# Side-chain replacements in a minibinder for an archaeal ArnR1-like protein

The target is an ArnR1-like winged helix-turn-helix domain-containing protein from Archaea.

Target sequence: MSEKRRGKLEIIADILRSIQSKNGRIKPTHLLYKSNLSHAKLKEYIDVLMKKGMIEEKQEKGKKIFLMKELGYKFLLEFERIKEFSDSFGL

Starting binder sequence: YKEKALKVLKKYGMNEHFDEALDFFDEGMTEEQAIKKILENILDYINYGKKLLAEEDESDDEYQELKNQLKDAEKAYKEILAIYLKVIS

Computed backbone of the complex, before any changes:
Amino acid sequence: MSEKRRGKLEIIADILRSIQSKNGRIKPTHLLYKSNLSHAKLKEYIDVLMKKGMIEEKQEKGKKIFLMKELGYKFLLEFERIKEFSDSFGL
Amino acid sequence: YKEKALKVLKKYGMNEHFDEALDFFDEGMTEEQAIKKILENILDYINYGKKLLAEEDESDDEYQELKNQLKDAEKAYKEILAIYLKVIS
Repeated sequence: MSEKRRGKLEIIADILRSIQSKNGRIKPTHLLYKSNLSHAKLKEYIDVLMKKGMIEEKQEKGKKIFLMKELGYKFLLEFERIKEFSDSFGL
Repeated sequence: YKEKALKVLKKYGMNEHFDEALDFFDEGMTEEQAIKKILENILDYINYGKKLLAEEDESDDEYQELKNQLKDAEKAYKEILAIYLKVIS
């Protein structure tokens, strides 16, 4: 009955994967859908990612959009390498 | 009643809400307190999602996906509310 939840790094990686799946540009509606996070948690993660320089917010034709930055791509790449290493040991 | 509410979240694919709900129990909330908090979070999610949909283009495929996900969240809300009413009765 003990269940392990995703760590913060895994949630961050999932958010970045969602943005990557949209060619590095995602609308707030799509991100809420893809993340399936509560409103408060999504805002918390988005604020952290923008502060760290992994994503940025822009207005395109009057509508908000989130853009993946180089640091975000680098984080996701390194996270996937760590995951593959961990998986190879059955972790 | 705690496990019944958590099962509803899984039933409707609300895995992140499930994980968040586990925190409420780890924080020492009673079943009544935790289930009430779950309901509040689902409602906030539904309201925020509807606000975003009102501001977005209805022709987008992602628009319909979020709309469908919100319908599932509404079903989860109704089922968990029924559980909550039994808890407080």

None of these binders has been made or tested; all structures and binding effects are predictions.

## 1. Position 45

Does threonine in place of the binder's Tyr45 raise, lower or preserve binding?

Result: It raises predicted binding greatly. Tyr45, in the binder's third helix, rests against target Leu32. Threonine instead meets Ser38 and hydrogen-bonds to the backbone of His39, which suggests that a short side chain with a hydroxyl fits this spot better. This mutant becomes the template, the design on which replacements are made and judged.

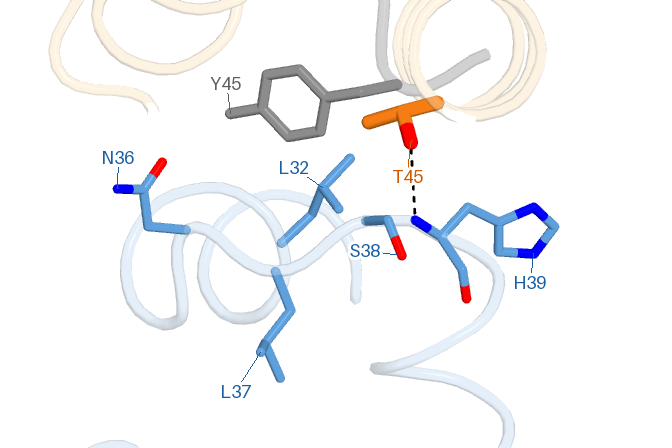
Threonine (orange) in place of Tyr45 (gray), with target residues including Leu32, Ser38 and His39 in blue. Only one of the repeated predictions is pictured each time, with dashes for its possible hydrogen bonds; a bond that most other predictions lack is treated as absent in the text.

## 2. Position 22

Is glutamine in place of Leu22 affinity-enhancing, affinity-reducing or affinity-neutral?

Result: Affinity-neutral, as modelled. Leu22, in the binder's second helix, only grazes target Arg5, and glutamine makes no lasting contact, so there seems little to lose. The template keeps leucine.

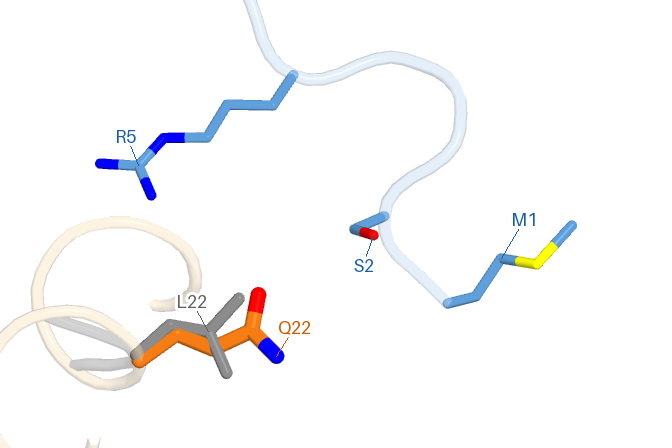
Glutamine in place of Leu22, with target Met1, Ser2 and Arg5.

## 3. Position 18

Is the mutant with tyrosine in place of Phe18 worth pursuing?

Result: Not for binding, which is predicted to stay about the same. Neither ring at this second-helix position steadily touches the target, and phenylalanine stays.

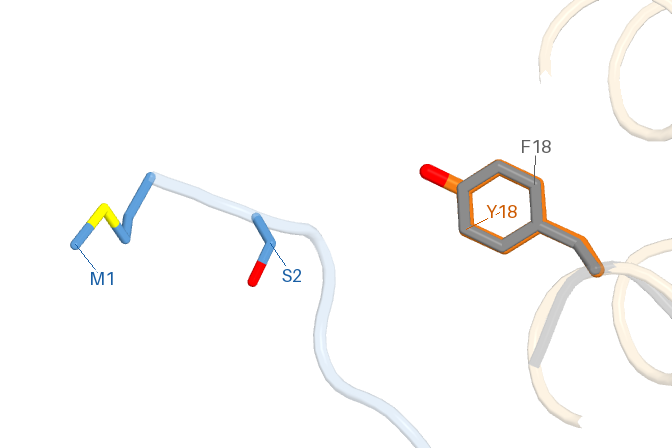
Tyrosine in place of Phe18, with target Met1 and Ser2.

## 4. Position 19

Does glutamate in place of Asp19 impair binding?

Result: No; computed binding is left intact. On the second helix, the longer acid trades a backbone hydrogen bond to target Arg5 for a salt bridge, and binder Asp26 also pairs with that arginine. The added charge pairs bring no clear benefit, so Asp19 remains.

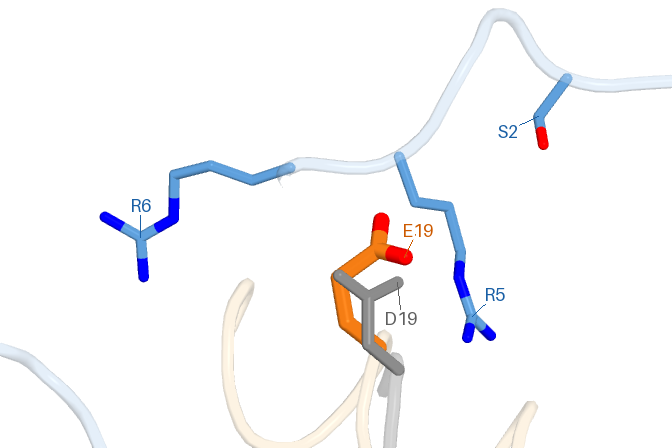
Glutamate in place of Asp19, with target Ser2, Arg5 and Arg6.

## 5. Positions 22 and 69

Would you keep or drop valine in place of Leu22 together with isoleucine in place of Gln69?

Result: Drop the pair; predicted binding suffers. Isoleucine, in the fourth helix, still touches target Tyr33 but cannot reproduce glutamine's hydrogen bond to its backbone. Valine loses only a marginal contact with target Arg5. The missing bond is the likelier cause, though this mutant cannot separate the two.

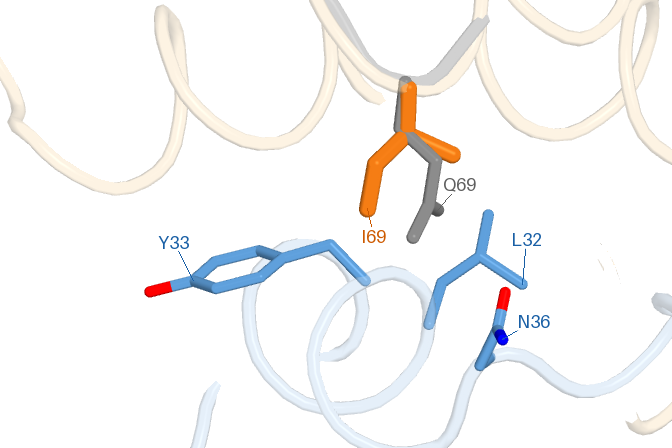
Isoleucine in place of Gln69, with target Leu32, Tyr33 and Asn36.

## 6. Positions 48 and 49

How do leucine in place of Tyr48 and phenylalanine in place of Gly49 affect binding strength?

Result: Predicted strength falls sharply, and the template stands. In the third helix, Tyr48 lies against target Leu32 and His39, while Gly49 just brushes Leu32. The mutant cannot be placed reliably on the target, so its contacts are unknown. Losing the tyrosine ring, crowding the glycine site, or both could be responsible.

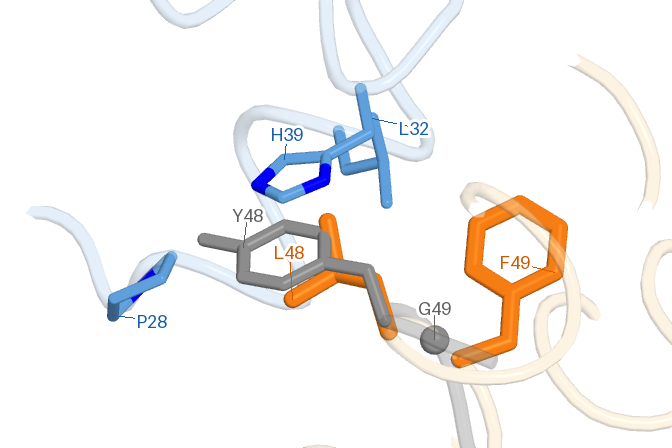
Leucine in place of Tyr48 and phenylalanine in place of Gly49, with target Pro28, Leu32 and His39.

## 7. Positions 52 and 62

Do threonine in place of Leu52 and asparagine in place of Glu62 raise, lower or preserve binding?

Result: They lower modelled binding, and neither is kept. Threonine, in the third helix, reaches target Thr29 but not Pro28. Asparagine, in the fourth, holds target His30 and adds Tyr33 but gives up a salt bridge to Lys22. Binder Glu56 also swaps a salt bridge with target Lys27 for a hydrogen bond to Thr29. Either replacement could account for the decline.

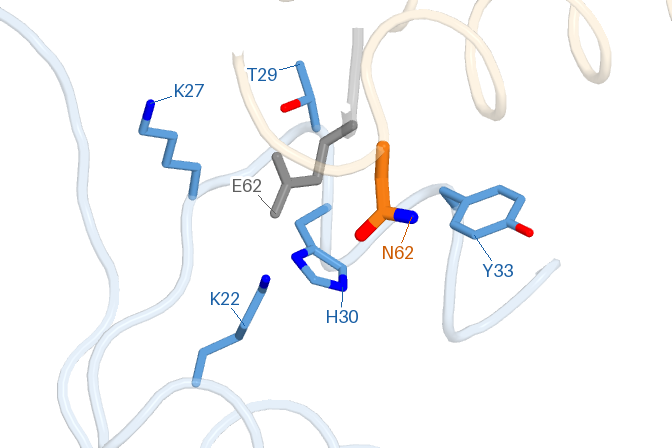
Asparagine in place of Glu62, with target Lys22, His30 and Tyr33.

## 8. Positions 16 and 45

How would you categorise glutamine in place of Glu16 combined with serine in place of Thr45?

Result: Strongly affinity-reducing in the prediction, so both are discarded. Glutamine, in the second helix, stays against target Asn36 and Leu37 but loses the salt bridge to Arg6. Serine keeps the hydrogen bond to target His39 but, lacking threonine's methyl group, no longer packs against Ser38. Binder Asp19 also loses its hydrogen bond to target Arg5, and binder Leu66 its contact with Tyr33. The cost cannot be assigned to one replacement.

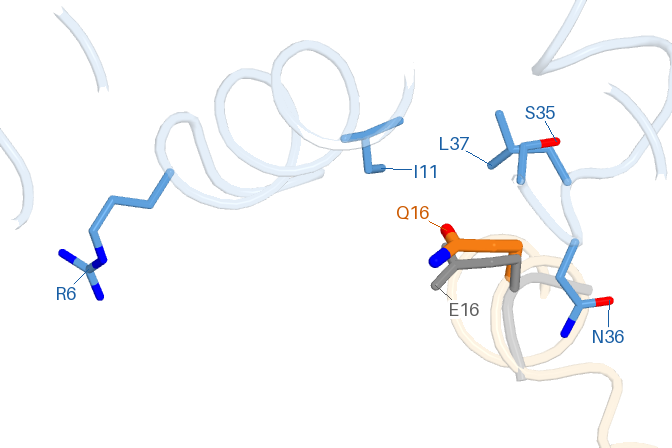
Glutamine in place of Glu16, with target Arg6, Asn36 and Leu37.

## 9. Positions 60 and 66

Is a mutant with threonine in place of Asp60 and valine in place of Leu66 worth pursuing?

Result: No, it is expected to bind worse than the template. Removing the charge from binder loop position 60 breaks a salt bridge to target Lys27. In the fourth helix, the shorter valine retains target Thr29 and Tyr33 but misses Leu32. Both losses may matter.

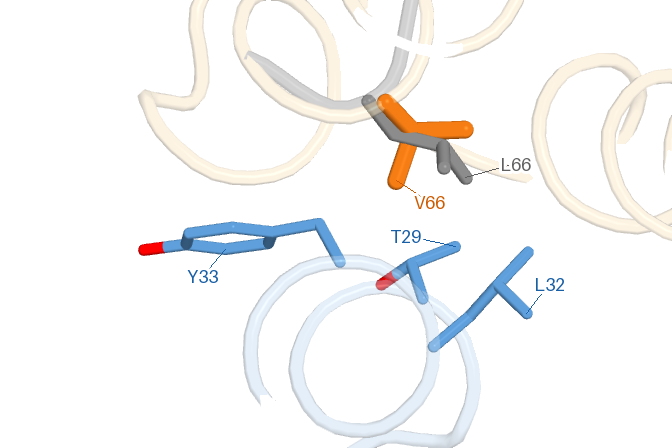
Valine in place of Leu66, with target Thr29, Leu32 and Tyr33.

## 10. Position 62

Does valine in place of Glu62 impair binding?

Result: No, it improves predicted binding and joins the template. Valine gives up the salt bridge to target Lys22 and the hydrogen bond to His30, and sits against both His30 and Tyr33. Those rings may prefer a nonpolar neighbour. Nearby, binder Leu52 reaches target Leu32, and binder Glu56 and Asp60 gain hydrogen bonds to Thr29 and His30 respectively, although binder Gln69 lets go of Tyr33.

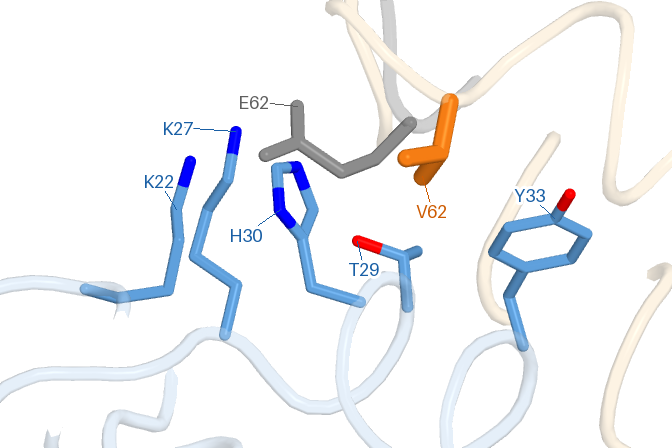
Valine in place of Glu62, with target Lys22, His30 and Tyr33.

## 11. Positions 16 and 65

Would you keep or drop glycine in place of Glu16 together with proline in place of Glu65?

Result: Keep them; computed binding improves, and this mutant is the new template. Glycine gives up glutamate's packing and its salt bridge to target Arg6 but forms a backbone-to-backbone hydrogen bond with Asn36, perhaps by allowing a closer approach. Proline, in the fourth helix, touches target Tyr33 as glutamate does.

Elsewhere, binder Leu22 and Asp26 engage target Arg5, binder Gln69 trades its bond to Asn36 for contact with Tyr33, and binder Asp61 loses a salt bridge to Lys22. Neither replacement can be credited alone.

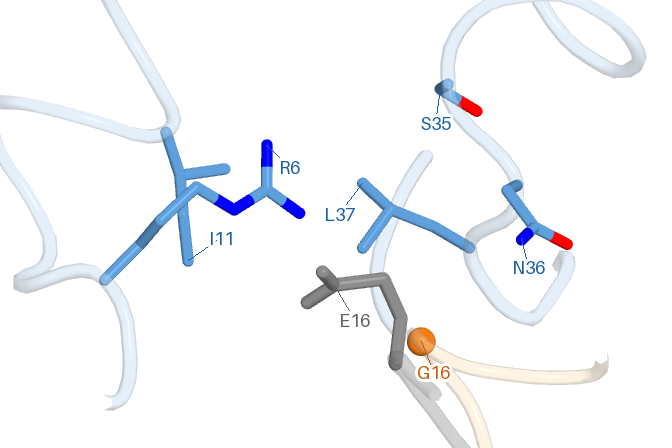
Glycine in place of Glu16, with target Arg6, Asn36 and Leu37.

## 12. Position 62

What does isoleucine in place of Val62 do to binding strength?

Result: Modelled strength is essentially unaffected. Both branched, nonpolar side chains touch target Thr29, His30 and Tyr33 in this template. The extra carbon finds no new partner, and valine stays.

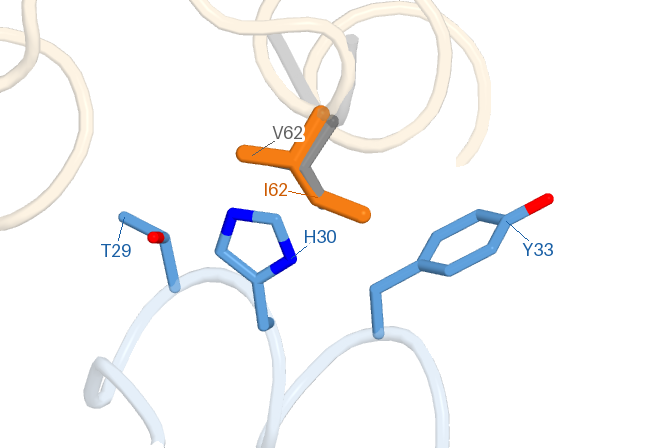
Isoleucine in place of Val62, with target Thr29, His30 and Tyr33.

## 13. Position 66

Does asparagine in place of Leu66 raise, lower or preserve binding?

Result: It lowers predicted binding. Leucine spans target Thr29, Leu32 and Tyr33, whereas polar asparagine touches only Tyr33. This patch appears to need a hydrophobic side chain with enough reach, consistent with valine's showing in mutant 9. Leucine is retained.

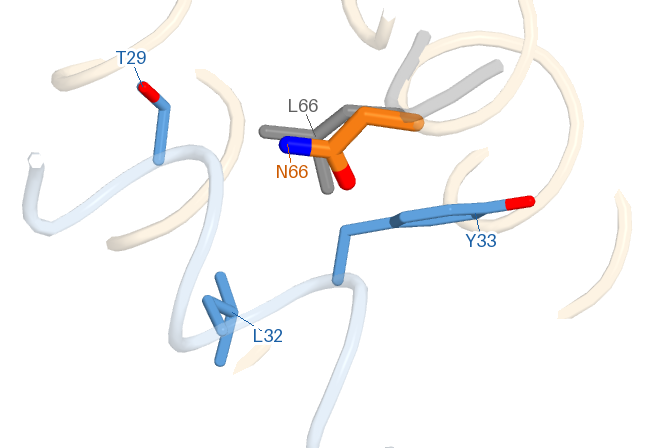
Asparagine in place of Leu66, with target Thr29, Leu32 and Tyr33.

## 14. Position 65

Is lysine in place of Pro65 affinity-enhancing, affinity-reducing or affinity-neutral?

Result: Affinity-neutral by computation, so proline remains. Lysine leans on target Tyr33 just as proline and glutamate do. Such tolerance hints, without proving it, that glycine matters more in mutant 11.

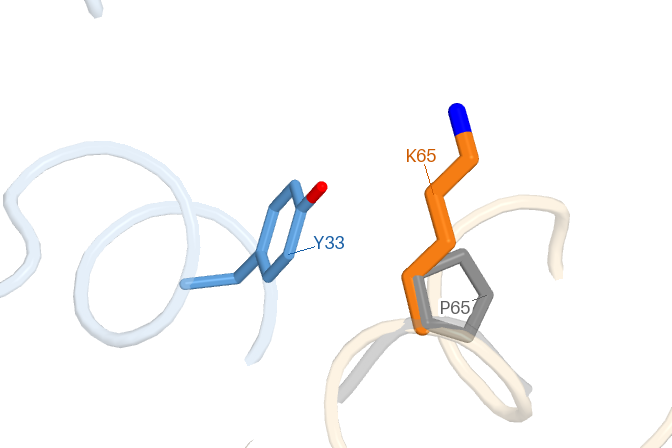
Lysine in place of Pro65, with target Tyr33.

## 15. Position 48

Is aspartate in place of Tyr48 worth pursuing?

Result: No, it is predicted to bind worse, and tyrosine stays. Aspartate gains a hydrogen bond to target His39 and a salt bridge to Lys43 but abandons Leu32. Binder Asp44 also loses hold of His39, and binder Leu52 of Thr29. The new polar links apparently cannot make up for a broad ring and the contacts around it.

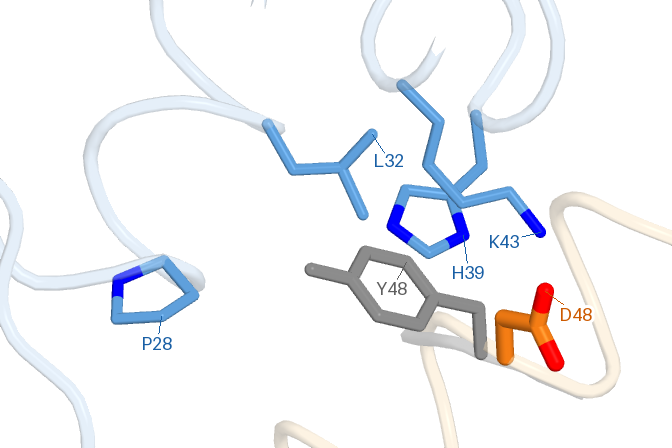
Aspartate in place of Tyr48, with target Leu32, His39 and Lys43.

## 16. Position 52

Does serine in place of Leu52 impair binding?

Result: Yes, modelled binding is impaired, so the template keeps leucine. Leucine covers target Pro28, Thr29 and Leu32, while serine reaches only Thr29. Binder Leu66 also slips off Thr29 and Leu32, suggesting that the two leucines work as one hydrophobic cluster. Threonine's reduced reach in mutant 7 fits that reading.

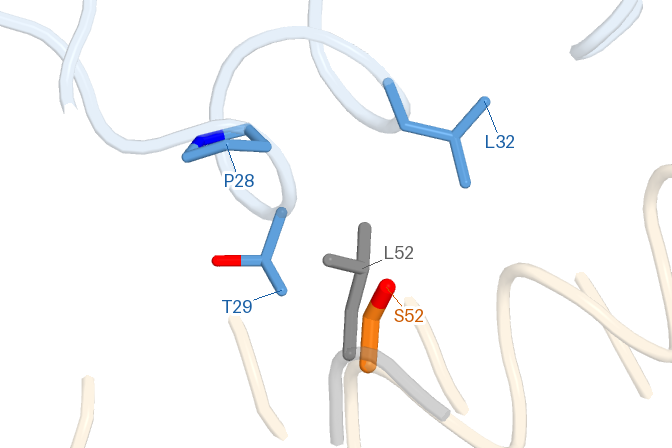
Serine in place of Leu52, with target Pro28, Thr29 and Leu32.

## 17. Position 47

Would you keep or drop glutamate in place of Asn47?

Result: Either way; predicted binding hardly shifts. Although it neighbours binder Tyr48 in the third helix, this position makes no persistent target contact with either side chain. Asparagine stays.

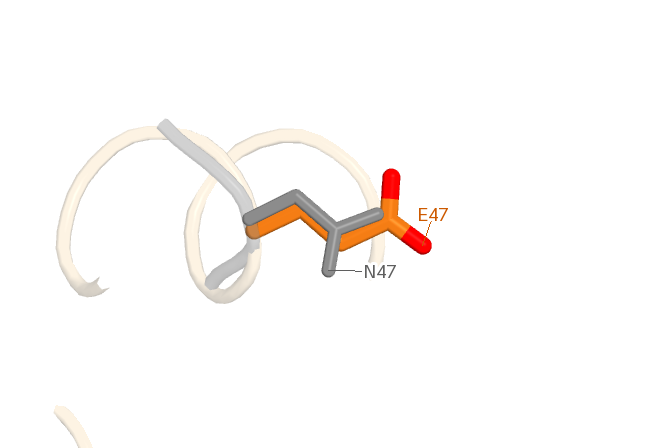
Glutamate in place of Asn47, with no target residue near enough to draw.

## 18. Position 17

What is the impact of glutamine in place of His17 on binding strength?

Result: Computed strength is about the same, and histidine remains. Both side chains meet target Ser38 from the second helix. Binder Asn15 and Gly16 gain backbone hydrogen bonds to target Asn36, and binder Asn41 touches Ser38. The contacts do not explain why these additions bring no benefit.

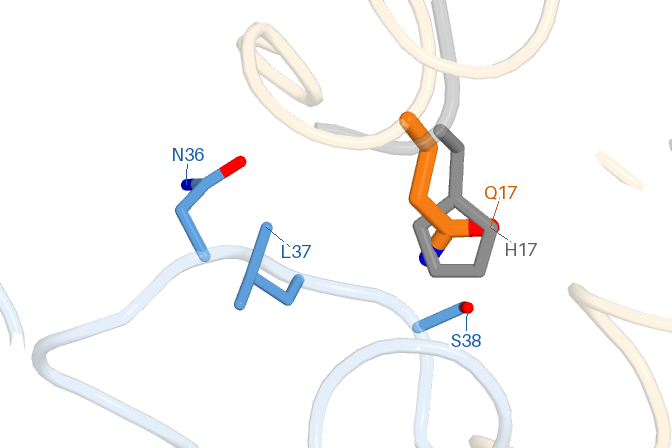
Glutamine in place of His17, with target Asn36, Leu37 and Ser38.

## What this target wants from a binder

The best design is mutant 11, predicted to bind far better than the start. It carries glycine in place of Glu16, threonine in place of Tyr45, valine in place of Glu62 and proline in place of Glu65.

Final binder sequence: YKEKALKVLKKYGMNGHFDEALDFFDEGMTEEQAIKKILENILDTINYGKKLLAEEDESDDVYQPLKNQLKDAEKAYKEILAIYLKVIS

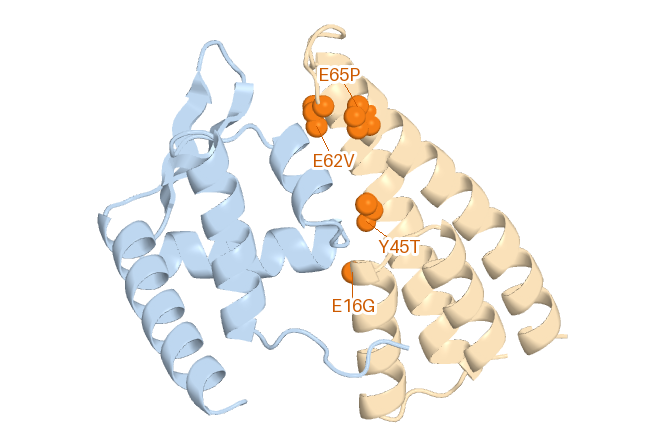
The final complex, with the target pale blue, the binder pale orange and side chains that differ from the start as orange spheres.

The predictions favor nonpolar cover for the target helix bearing Pro28, Thr29, His30, Leu32 and Tyr33. On the binder, that means leucines at 52 and 66, valine or isoleucine at 62, and tyrosine at 48 spanning target Leu32 and His39. Beside this patch they favor compact residues that bond to the target's backbone: threonine at 45, the largest gain from a single replacement, and probably glycine at 16.

Acidic binder residues complete the modelled interface, with Asp23 and Asp26 pairing with target Arg5, and Glu56 and Asp60 with target Lys27, though no mutant isolates their worth. Binder positions 17, 18, 19, 22, 47 and 65 tolerate the single replacements tried.

The predictions argue against small or polar side chains in place of Tyr48, Leu52 or Leu66, and against tyrosine at 45. Less certainly, because the evidence comes from paired replacements, they discourage bulk at 49, serine at 45 and isoleucine at 69. Trading hydrophobic packing for an extra salt bridge looks like a poor bargain on this surface.